Scientist: The target is a holin from Caudoviricetes, with this sequence: MSATREYLRDFCKCWTWWATLTLLMALSCAVDLAINPSKDALAFTLMWAALTIVELNRKADKIYIELLESQIEELEAEQ

The starting nanobody is: QVQLVESGGGSVQAGGSLRLSCAASGSISKIKAMAWFRQAPGKGREGVAVIDDGTYYADAVKGRFTISQDNAKNTLYLQMNSLKPEDTAMYYCAALKVDLFPSLLFHPEVYNYWGQGTQVTVSS

A model of the two together, with the target as the first chain:
Amino acid sequence: MSATREYLRDFCKCWTWWATLTLLMALSCAVDLAINPSKDALAFTLMWAALTIVELNRKADKIYIELLESQIEELEAEQ
Amino acid sequence: QVQLVESGGGSVQAGGSLRLSCAASGSISKIKAMAWFRQAPGKGREGVAVIDDGTYYADAVKGRFTISQDNAKNTLYLQMNSLKPEDTAMYYCAALKVDLFPSLLFHPEVYNYWGQGTQVTVSS
């Protein structure tokens, strides 16, 4: 299995409806920036893009935490 | 606790087909993914196929093996077609209680529950 395809499937696992909403807001602000360039338009565009990245990381962390919790529970059950 | 029992192993000639079954019992409602692993003599366990919301295959078996599952999630199947002598191994059923990245689902160390295994032997 190619590394690129594997990473894409992992990436899709992190995608949530919140990520879709924040990406759409970032795209909307980017259009406004292109039409009416300003420091505020740039800041809002960057803010929404950053929130998309934060949401992806939050989901990735949640997945990893659940794995670790499951492994701890199994180890405690074995004692 | 989840118990897994494999069946359907045996001997076949190269180019033949086998269908493996894995019956799951116990607390099956918590299972998020199931998988088939195999272990050839003198080698470690390697992932063959995984099913959660989608299906995933090792490159060595892609196009030849098909993983499927009963809608009740009680039974996992592996249809093995066009078998080769290098497919000879002990095949294990595994189950996992957590929703995990597809890239990690081929790692045997993440799986909580294992069956006893069923031998598949492919002769030339």
């Amino acid at each position: 299995m190619s590394a690129t395809r594997e990473y894409l499937r992992d990436f899709c696992k992190c995608w949530t409806w919140w990520a879709t909403l924040t990406l759409l807001m970032a795209l909307s602000c980017a259009v406004d920036l292109a039409i009416n360039p300003s420091k505020d338009a740039l800041a809002f565009t960057l803010m929404w893009a950053a929130l998309t990245i934060v949401e992806l990381n939050r989901k990735a962390d949640k997945i990893y935490i659940e794995l670790l919790e499951s492994q701890i529970e199994e180890l405690e059950a074995e004692q | 606790q989840v118990q897994l029992v494999e069946s359907g192993g045996g001997s076949v000639q190269a180019g033949g087909s086998l269908r493996l079954s894995c019956a799951a019992s116990g607390s099956i409602s918590k299972i998020k993914a199931m998988a088939w692993f195999r272990q050839a003599p003198g080698k470690g366990r390697e992932g063959v196929a995984v099913i959660d919301d989608g299906t995933y295959y090792a490159d060595a078996v892609k196009g030849r093996f098909t993983i499927s599952q009963d809608n009740a999630k009680n039974t996992l199947y592996l249809q093995m077609n066009s078998l080769k002598p290098e497919d000879t191994a002990m095949y294990y059923c595994a189950a996992l209680k957590v929703d995990l990245f597809p890239s990690l689902l081929f790692h045997p160390e993440v799986y909580n529950y294992w069956g006893q295994g069923t031998q598949v032997t492919v002769s030339s």

Colleague: The structures and binding effects we discuss, however plausible, are predictions rather than measurements.

Scientist: The first step is D99V in the binder's CDR3, numbering sequentially along each chain. How well does it bind afterward?

Colleague: Probably about as well as before, so the starting design remains the incumbent. D99 forms a salt bridge with target K13, whereas valine only grazes target K13 and I63. That charge pair seems dispensable here.

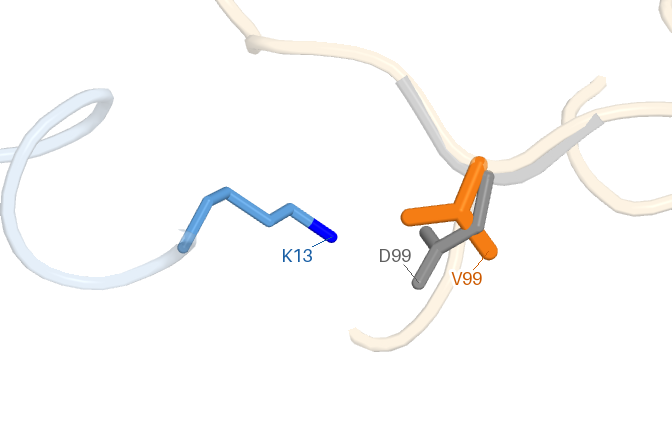
D99V beside target K13, with the old side chain in gray, the new one in orange and the target in blue. The close-ups each come from a single predicted structure, whose polar contacts are dashed; only those that persist from model to model count as bonds in the text.

Scientist: What happens to binding with F101E, also in CDR3?

Colleague: It likely goes down, so F101 stays. Its ring nestles against target D10, K13, C14, A60 and I63, spanning two helical stretches. The glutamate variant cannot be placed reliably. Presumably a negative charge suits a partly nonpolar site beside D10 poorly.

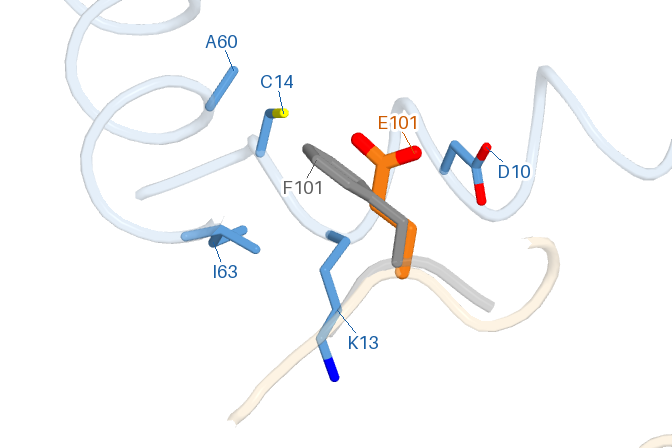
F101E laid onto the earlier design's pose, with target D10, K13, C14, A60 and I63.

Scientist: Suppose I say Y56K, in CDR2, would impair recognition of the target. True?

Colleague: Not true; recognition is predicted to improve, making this the incumbent. Tyrosine rests against target R9, while lysine lies against target M1. Binder K97 gains a salt bridge with target E73, binder E109 gains a backbone hydrogen bond to target Q71, and binder K62 is no longer near the like-charged target R5. The benefit may come from this wider adjustment.

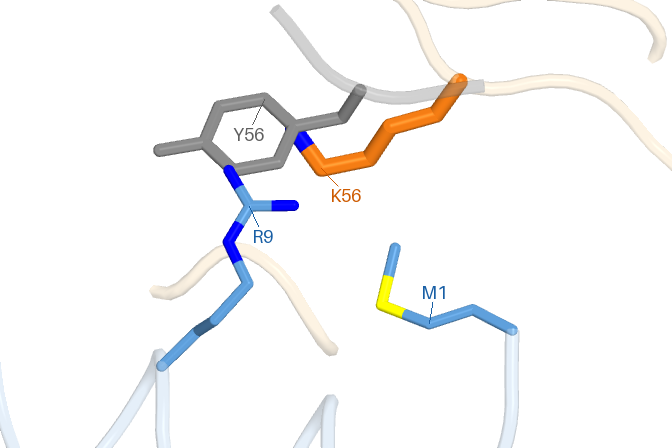
Y56K with target M1 and R9.

Scientist: Tell me whether N112R, in CDR3, affects binding.

Colleague: It seems to: predicted binding weakens, and N112 is kept. Asparagine hydrogen-bonds to target S70, while the arginine variant has no trustworthy placement. The longer side chain may not fit where the small amide does.

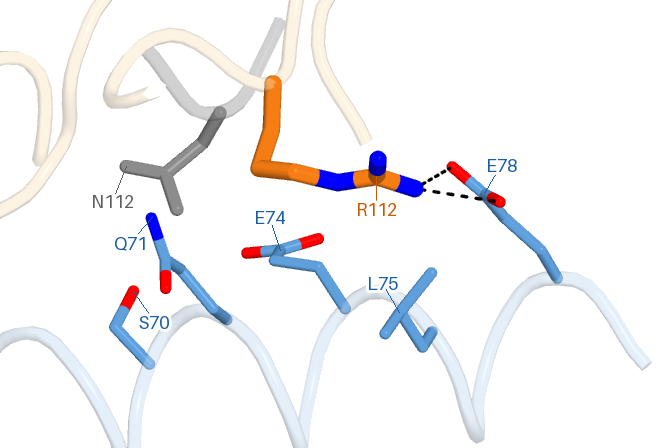
N112R with target S70, Q71, E74, L75 and E78.

Scientist: Does P102R, in CDR3, show enhanced affinity over the incumbent?

Colleague: Yes, predicted affinity is enhanced, and it takes over. Proline sits against target R9, D10 and K13. Arginine still touches R9, despite their like charges, and adds a backbone hydrogen bond to D10. Binder S103 also gains one to target E6. Proline lacks a backbone NH, so replacing it plausibly frees the loop to bond with this helix.

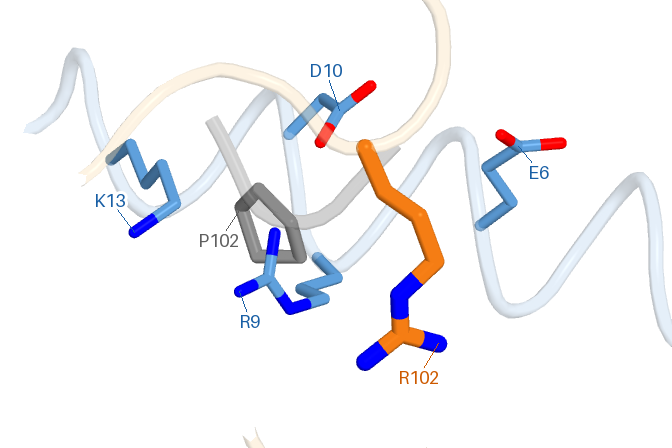
P102R with target E6, R9, D10 and K13.

Scientist: How would you tag L100F with S103R, both in CDR3: better, worse or tie?

Colleague: Better, by prediction, and both carry forward. Leucine contacts only target L67, whereas phenylalanine spreads over I63, Y64 and L67, a hydrophobic patch suited to a ring. At binder position 103, arginine turns a hydrogen bond with target D10 into a salt bridge and keeps the backbone bond there. Its backbone bond to target E6 gives way to packing. This step cannot apportion the credit.

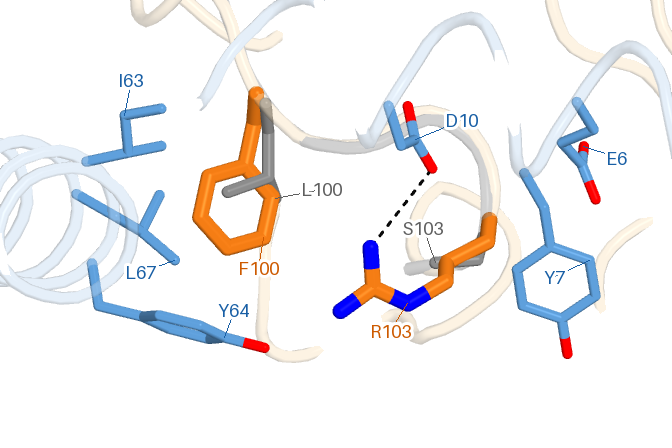
L100F and S103R with target E6, Y7, D10, I63, Y64 and L67.

Scientist: After Y113N in CDR3, how well does the nanobody bind?

Colleague: Probably about as well as before, so the incumbent stands. Tyrosine leans on target E74 and hydrogen-bonds to it, while asparagine hardly reaches it. Binder K97 also loses target S70 and E73, and binder V98 loses target E66. The contacts don't explain why this costs so little.

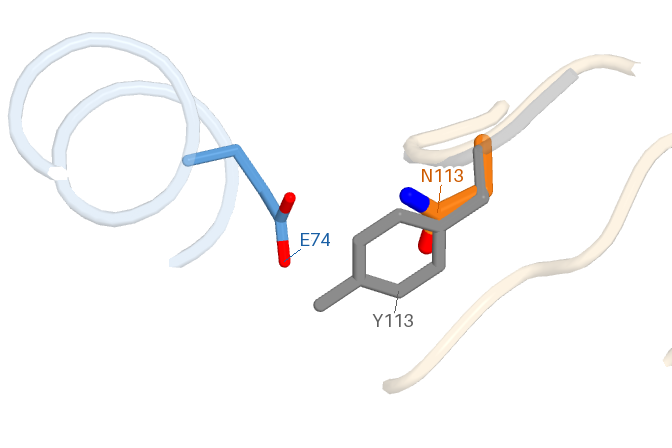
Y113N with target E74.

Scientist: What happens to binding with the CDR2 substitution D52F?

Colleague: It likely goes down, and the variant is set aside. D52 pairs with target K13 in the starting design, but here neither it nor phenylalanine holds a stable contact. The harm may be indirect: binder R102 loses its packing against target R9 and nears the positive K13, while binder K97 and R103 lose packing against target S70 and E6, respectively.

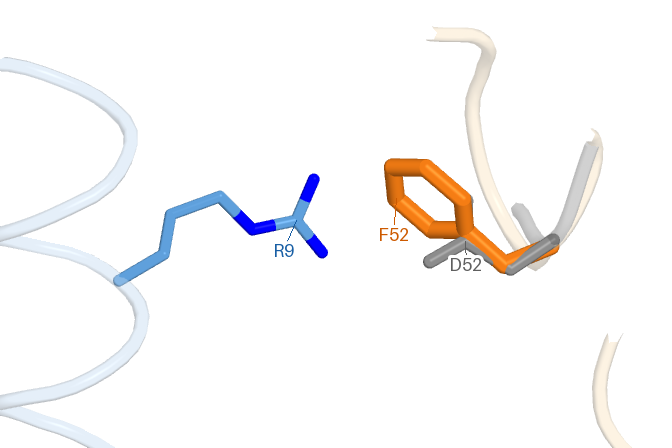
D52F with target R9.

Scientist: Is it true that E109L, in CDR3, would impair recognition?

Colleague: No, recognition is expected to stay steady, and the incumbent remains. Either residue makes a backbone hydrogen bond to target Q71, which may be why the side chain matters little. Binder V98 loses touch with target E66 at no apparent cost.

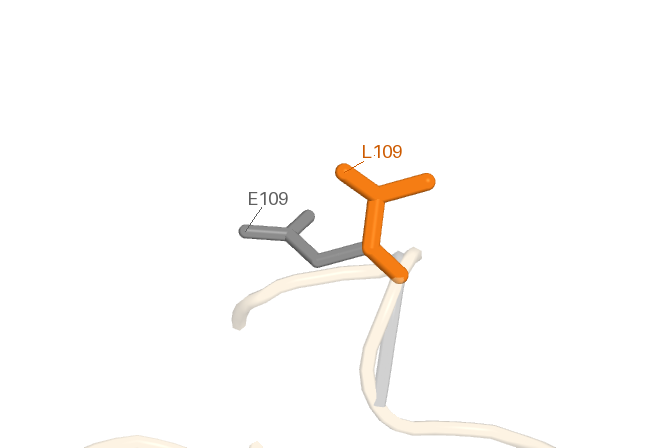
E109L, with no target residue near enough to be drawn.

Scientist: Does K97H, in CDR3, affect how the nanobody binds?

Colleague: It seems to: modelled binding weakens, so the incumbent holds. Lysine lies against target S70 and forms a salt bridge with E73. Histidine, shorter and mostly neutral, finds no lasting partner in this setting, which may explain the drop. Binder V98 and F101 also lose contact with target E66 and K13, respectively.

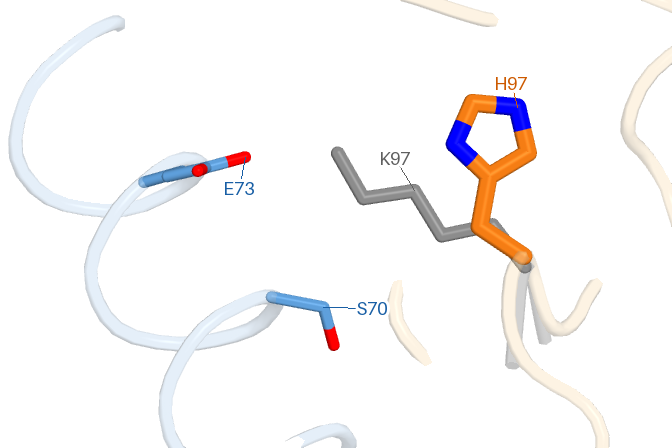
K97H with target S70 and E73.

Scientist: Does R102K enhance affinity over the incumbent?

Colleague: No, computed affinity is comparable, and arginine stays. Lysine keeps the contact with target R9 and the backbone bond to D10, although binder positions 102 and 103 both stop touching target E6. That fits the idea that the backbone bond matters more than arginine itself.

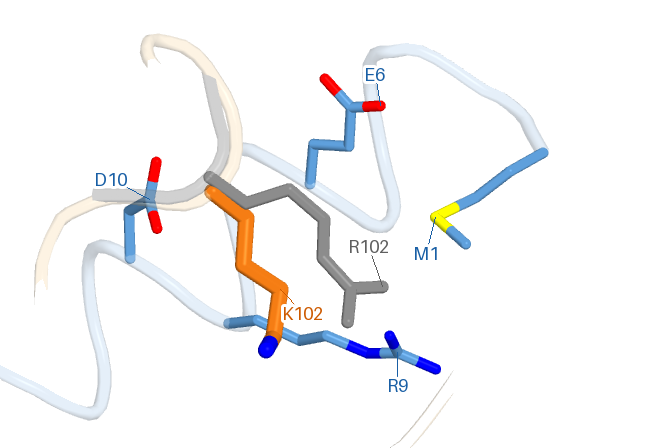
R102K with target M1, E6, R9 and D10.

Scientist: Tag D52F, K97H and Y113N together: better, worse or tie?

Colleague: Better in the predictions, and this becomes the incumbent, although separately two are setbacks and one is a tie. Binder position 97 leaves target S70 and E73 to nestle against E74 and hydrogen-bond to it. Binder N113 keeps tyrosine's hydrogen bond to E74 without its packing, and binder F52 just brushes target K13, where aspartate has no steady partner.

Elsewhere, binder Q1 meets target A77, binder K30 in CDR1 forms a salt bridge with target E74, and binder V110 gains a backbone bond to target Q71. Binder V98 loses target E66. The combination seems to settle the nanobody differently around E74, and no single substitution can claim the gain.

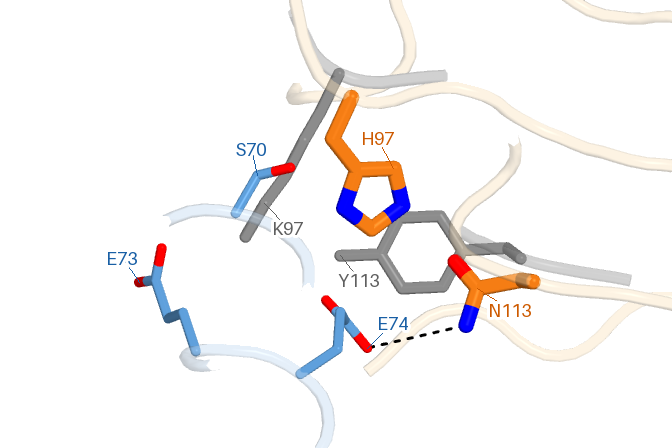
K97H and Y113N with target S70, E73 and E74.

Scientist: After the reversion R103S, how well does it bind?

Colleague: Probably about as well as before, so R103 remains. Serine replaces the salt bridge to target D10 with a hydrogen bond, keeps the backbone bond, and touches target Y7 instead of E6. Binder N112 loses its bond to the backbone of target S70. The salt bridge looks optional, hinting that L100F matters more in the earlier pair, though the background now differs.

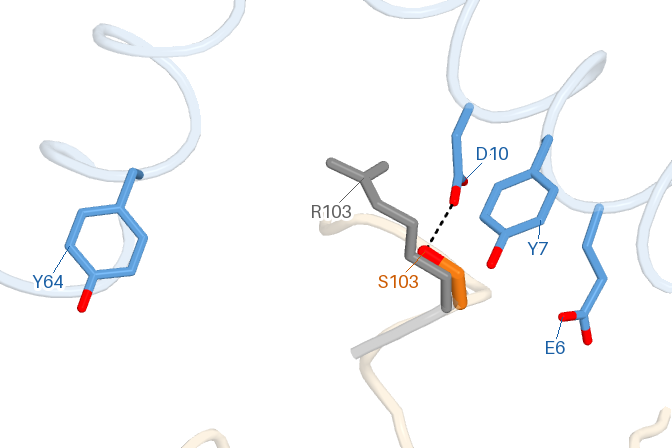
R103S with target E6, Y7, D10 and Y64.

Scientist: And what happens to binding with R103K?

Colleague: It likely goes down sharply, and the incumbent is unchanged. Arginine touches target E6 and holds D10 through both side chain and backbone, while the lysine variant finds no dependable binding arrangement. Since lysine keeps the charge and serine is tolerated, the contacts leave this unexplained.

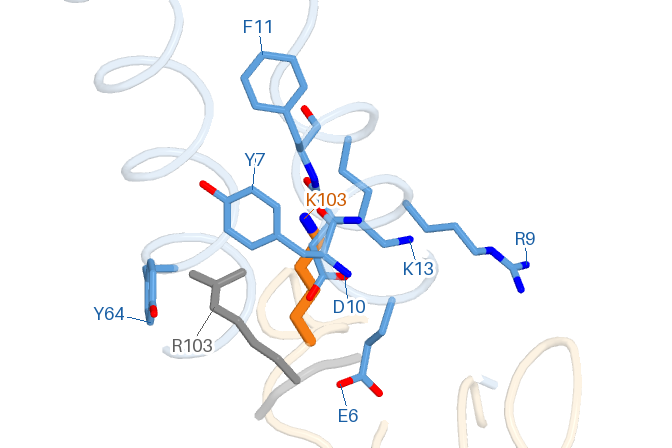
R103K laid onto the earlier design's pose, with target residues including E6, Y7, D10 and Y64.

Scientist: Reverting F100L and R102P together would impair recognition. True?

Colleague: True, recognition is predicted to suffer greatly, so neither is adopted. Leucine keeps target L67 but gives up I63 and Y64. Proline rests against target R9, D10 and K13, losing M1, E6 and the backbone bond to D10. Binder D53 switches its salt bridge from target R9 to K13, and binder V110 loses its bond to target Q71. New contacts from binder V98 to target E66 and binder R103 to target Y64 apparently cannot compensate.

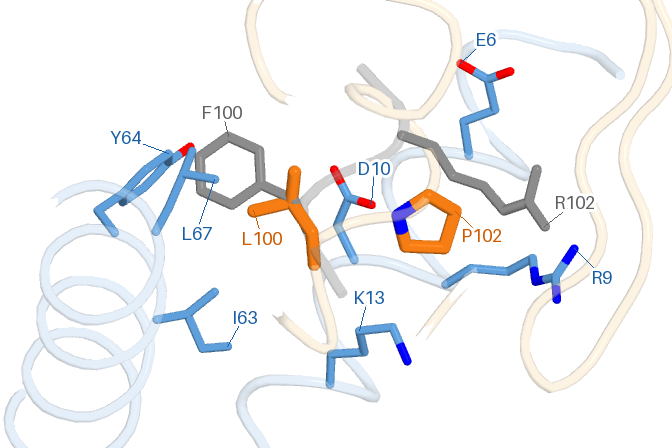
F100L and R102P with target E6, R9, D10, K13, I63, Y64 and L67.

Scientist: Tell me whether K56Y, F100L and R102P together affect binding.

Colleague: They seem to: predicted binding is far weaker than the incumbent's, so none is kept. K56 by now forms a salt bridge with target E6, which tyrosine trades for contact with R9. Leucine again loses target I63 and Y64, and proline the backbone bond to D10. Binder Q1, K30 and D53 lose target A77, E74 and R9, respectively, though binder F52 settles against target K13 and binder D59 bonds to target M1's backbone. The CDR3 reversions already do great harm, so K56Y's share is unclear.

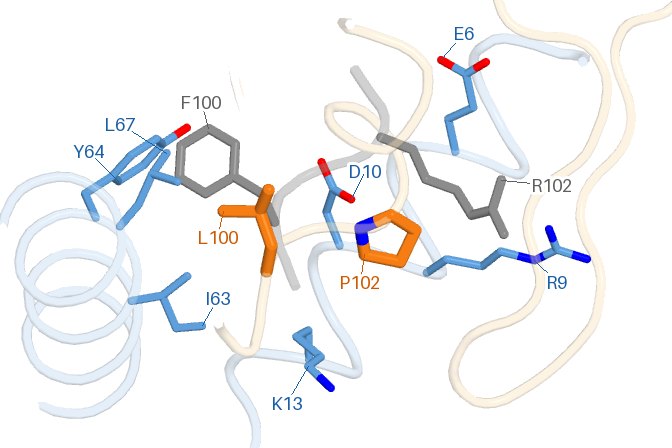
F100L and R102P in the triple variant, with target E6, R9, D10, K13, I63, Y64 and L67.

Scientist: Which design is best overall?

Colleague: The one carrying D52F, Y56K, K97H, L100F, P102R, S103R and Y113N. It is predicted to bind far better than the start, with a confidently modelled interface: QVQLVESGGGSVQAGGSLRLSCAASGSISKIKAMAWFRQAPGKGREGVAVIFDGTKYADAVKGRFTISQDNAKNTLYLQMNSLKPEDTAMYYCAALHVDFFRRLLFHPEVYNNWGQGTQVTVSS

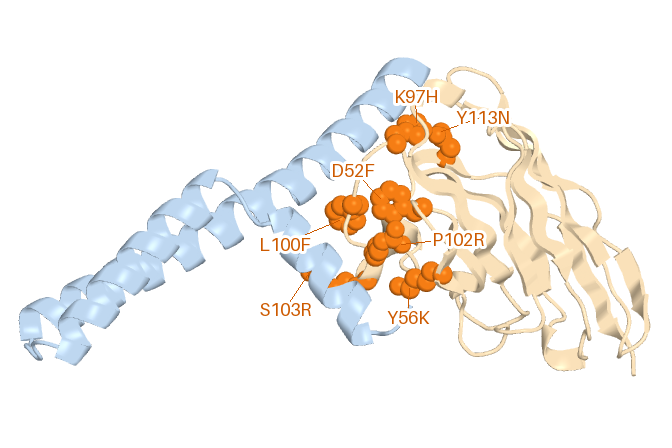
The whole final complex, with the target in pale blue, the binder in pale orange and side chains that differ from the start as orange spheres.

Scientist: So what does this target want from a binder?

Colleague: The predictions favor a CDR3 with aromatic rings at 100 and 101, the first covering target I63, Y64 and L67, the second lying among target D10, K13, C14, A60 and I63. They favor backbone bonds to target D10, with arginine or lysine at binder position 102 and arginine or serine at 103. Around that core, they favor binder K56 near target E6, binder N112 at target S70, and polar partners for target E74, with binder H97 and N113 helping when introduced alongside F52.

Binder positions 99 and 109 tolerate the nonpolar replacements tried. The predictions argue against glutamate at 101, proline at 102, lysine at 103, arginine at 112, and either D52F or K97H on its own.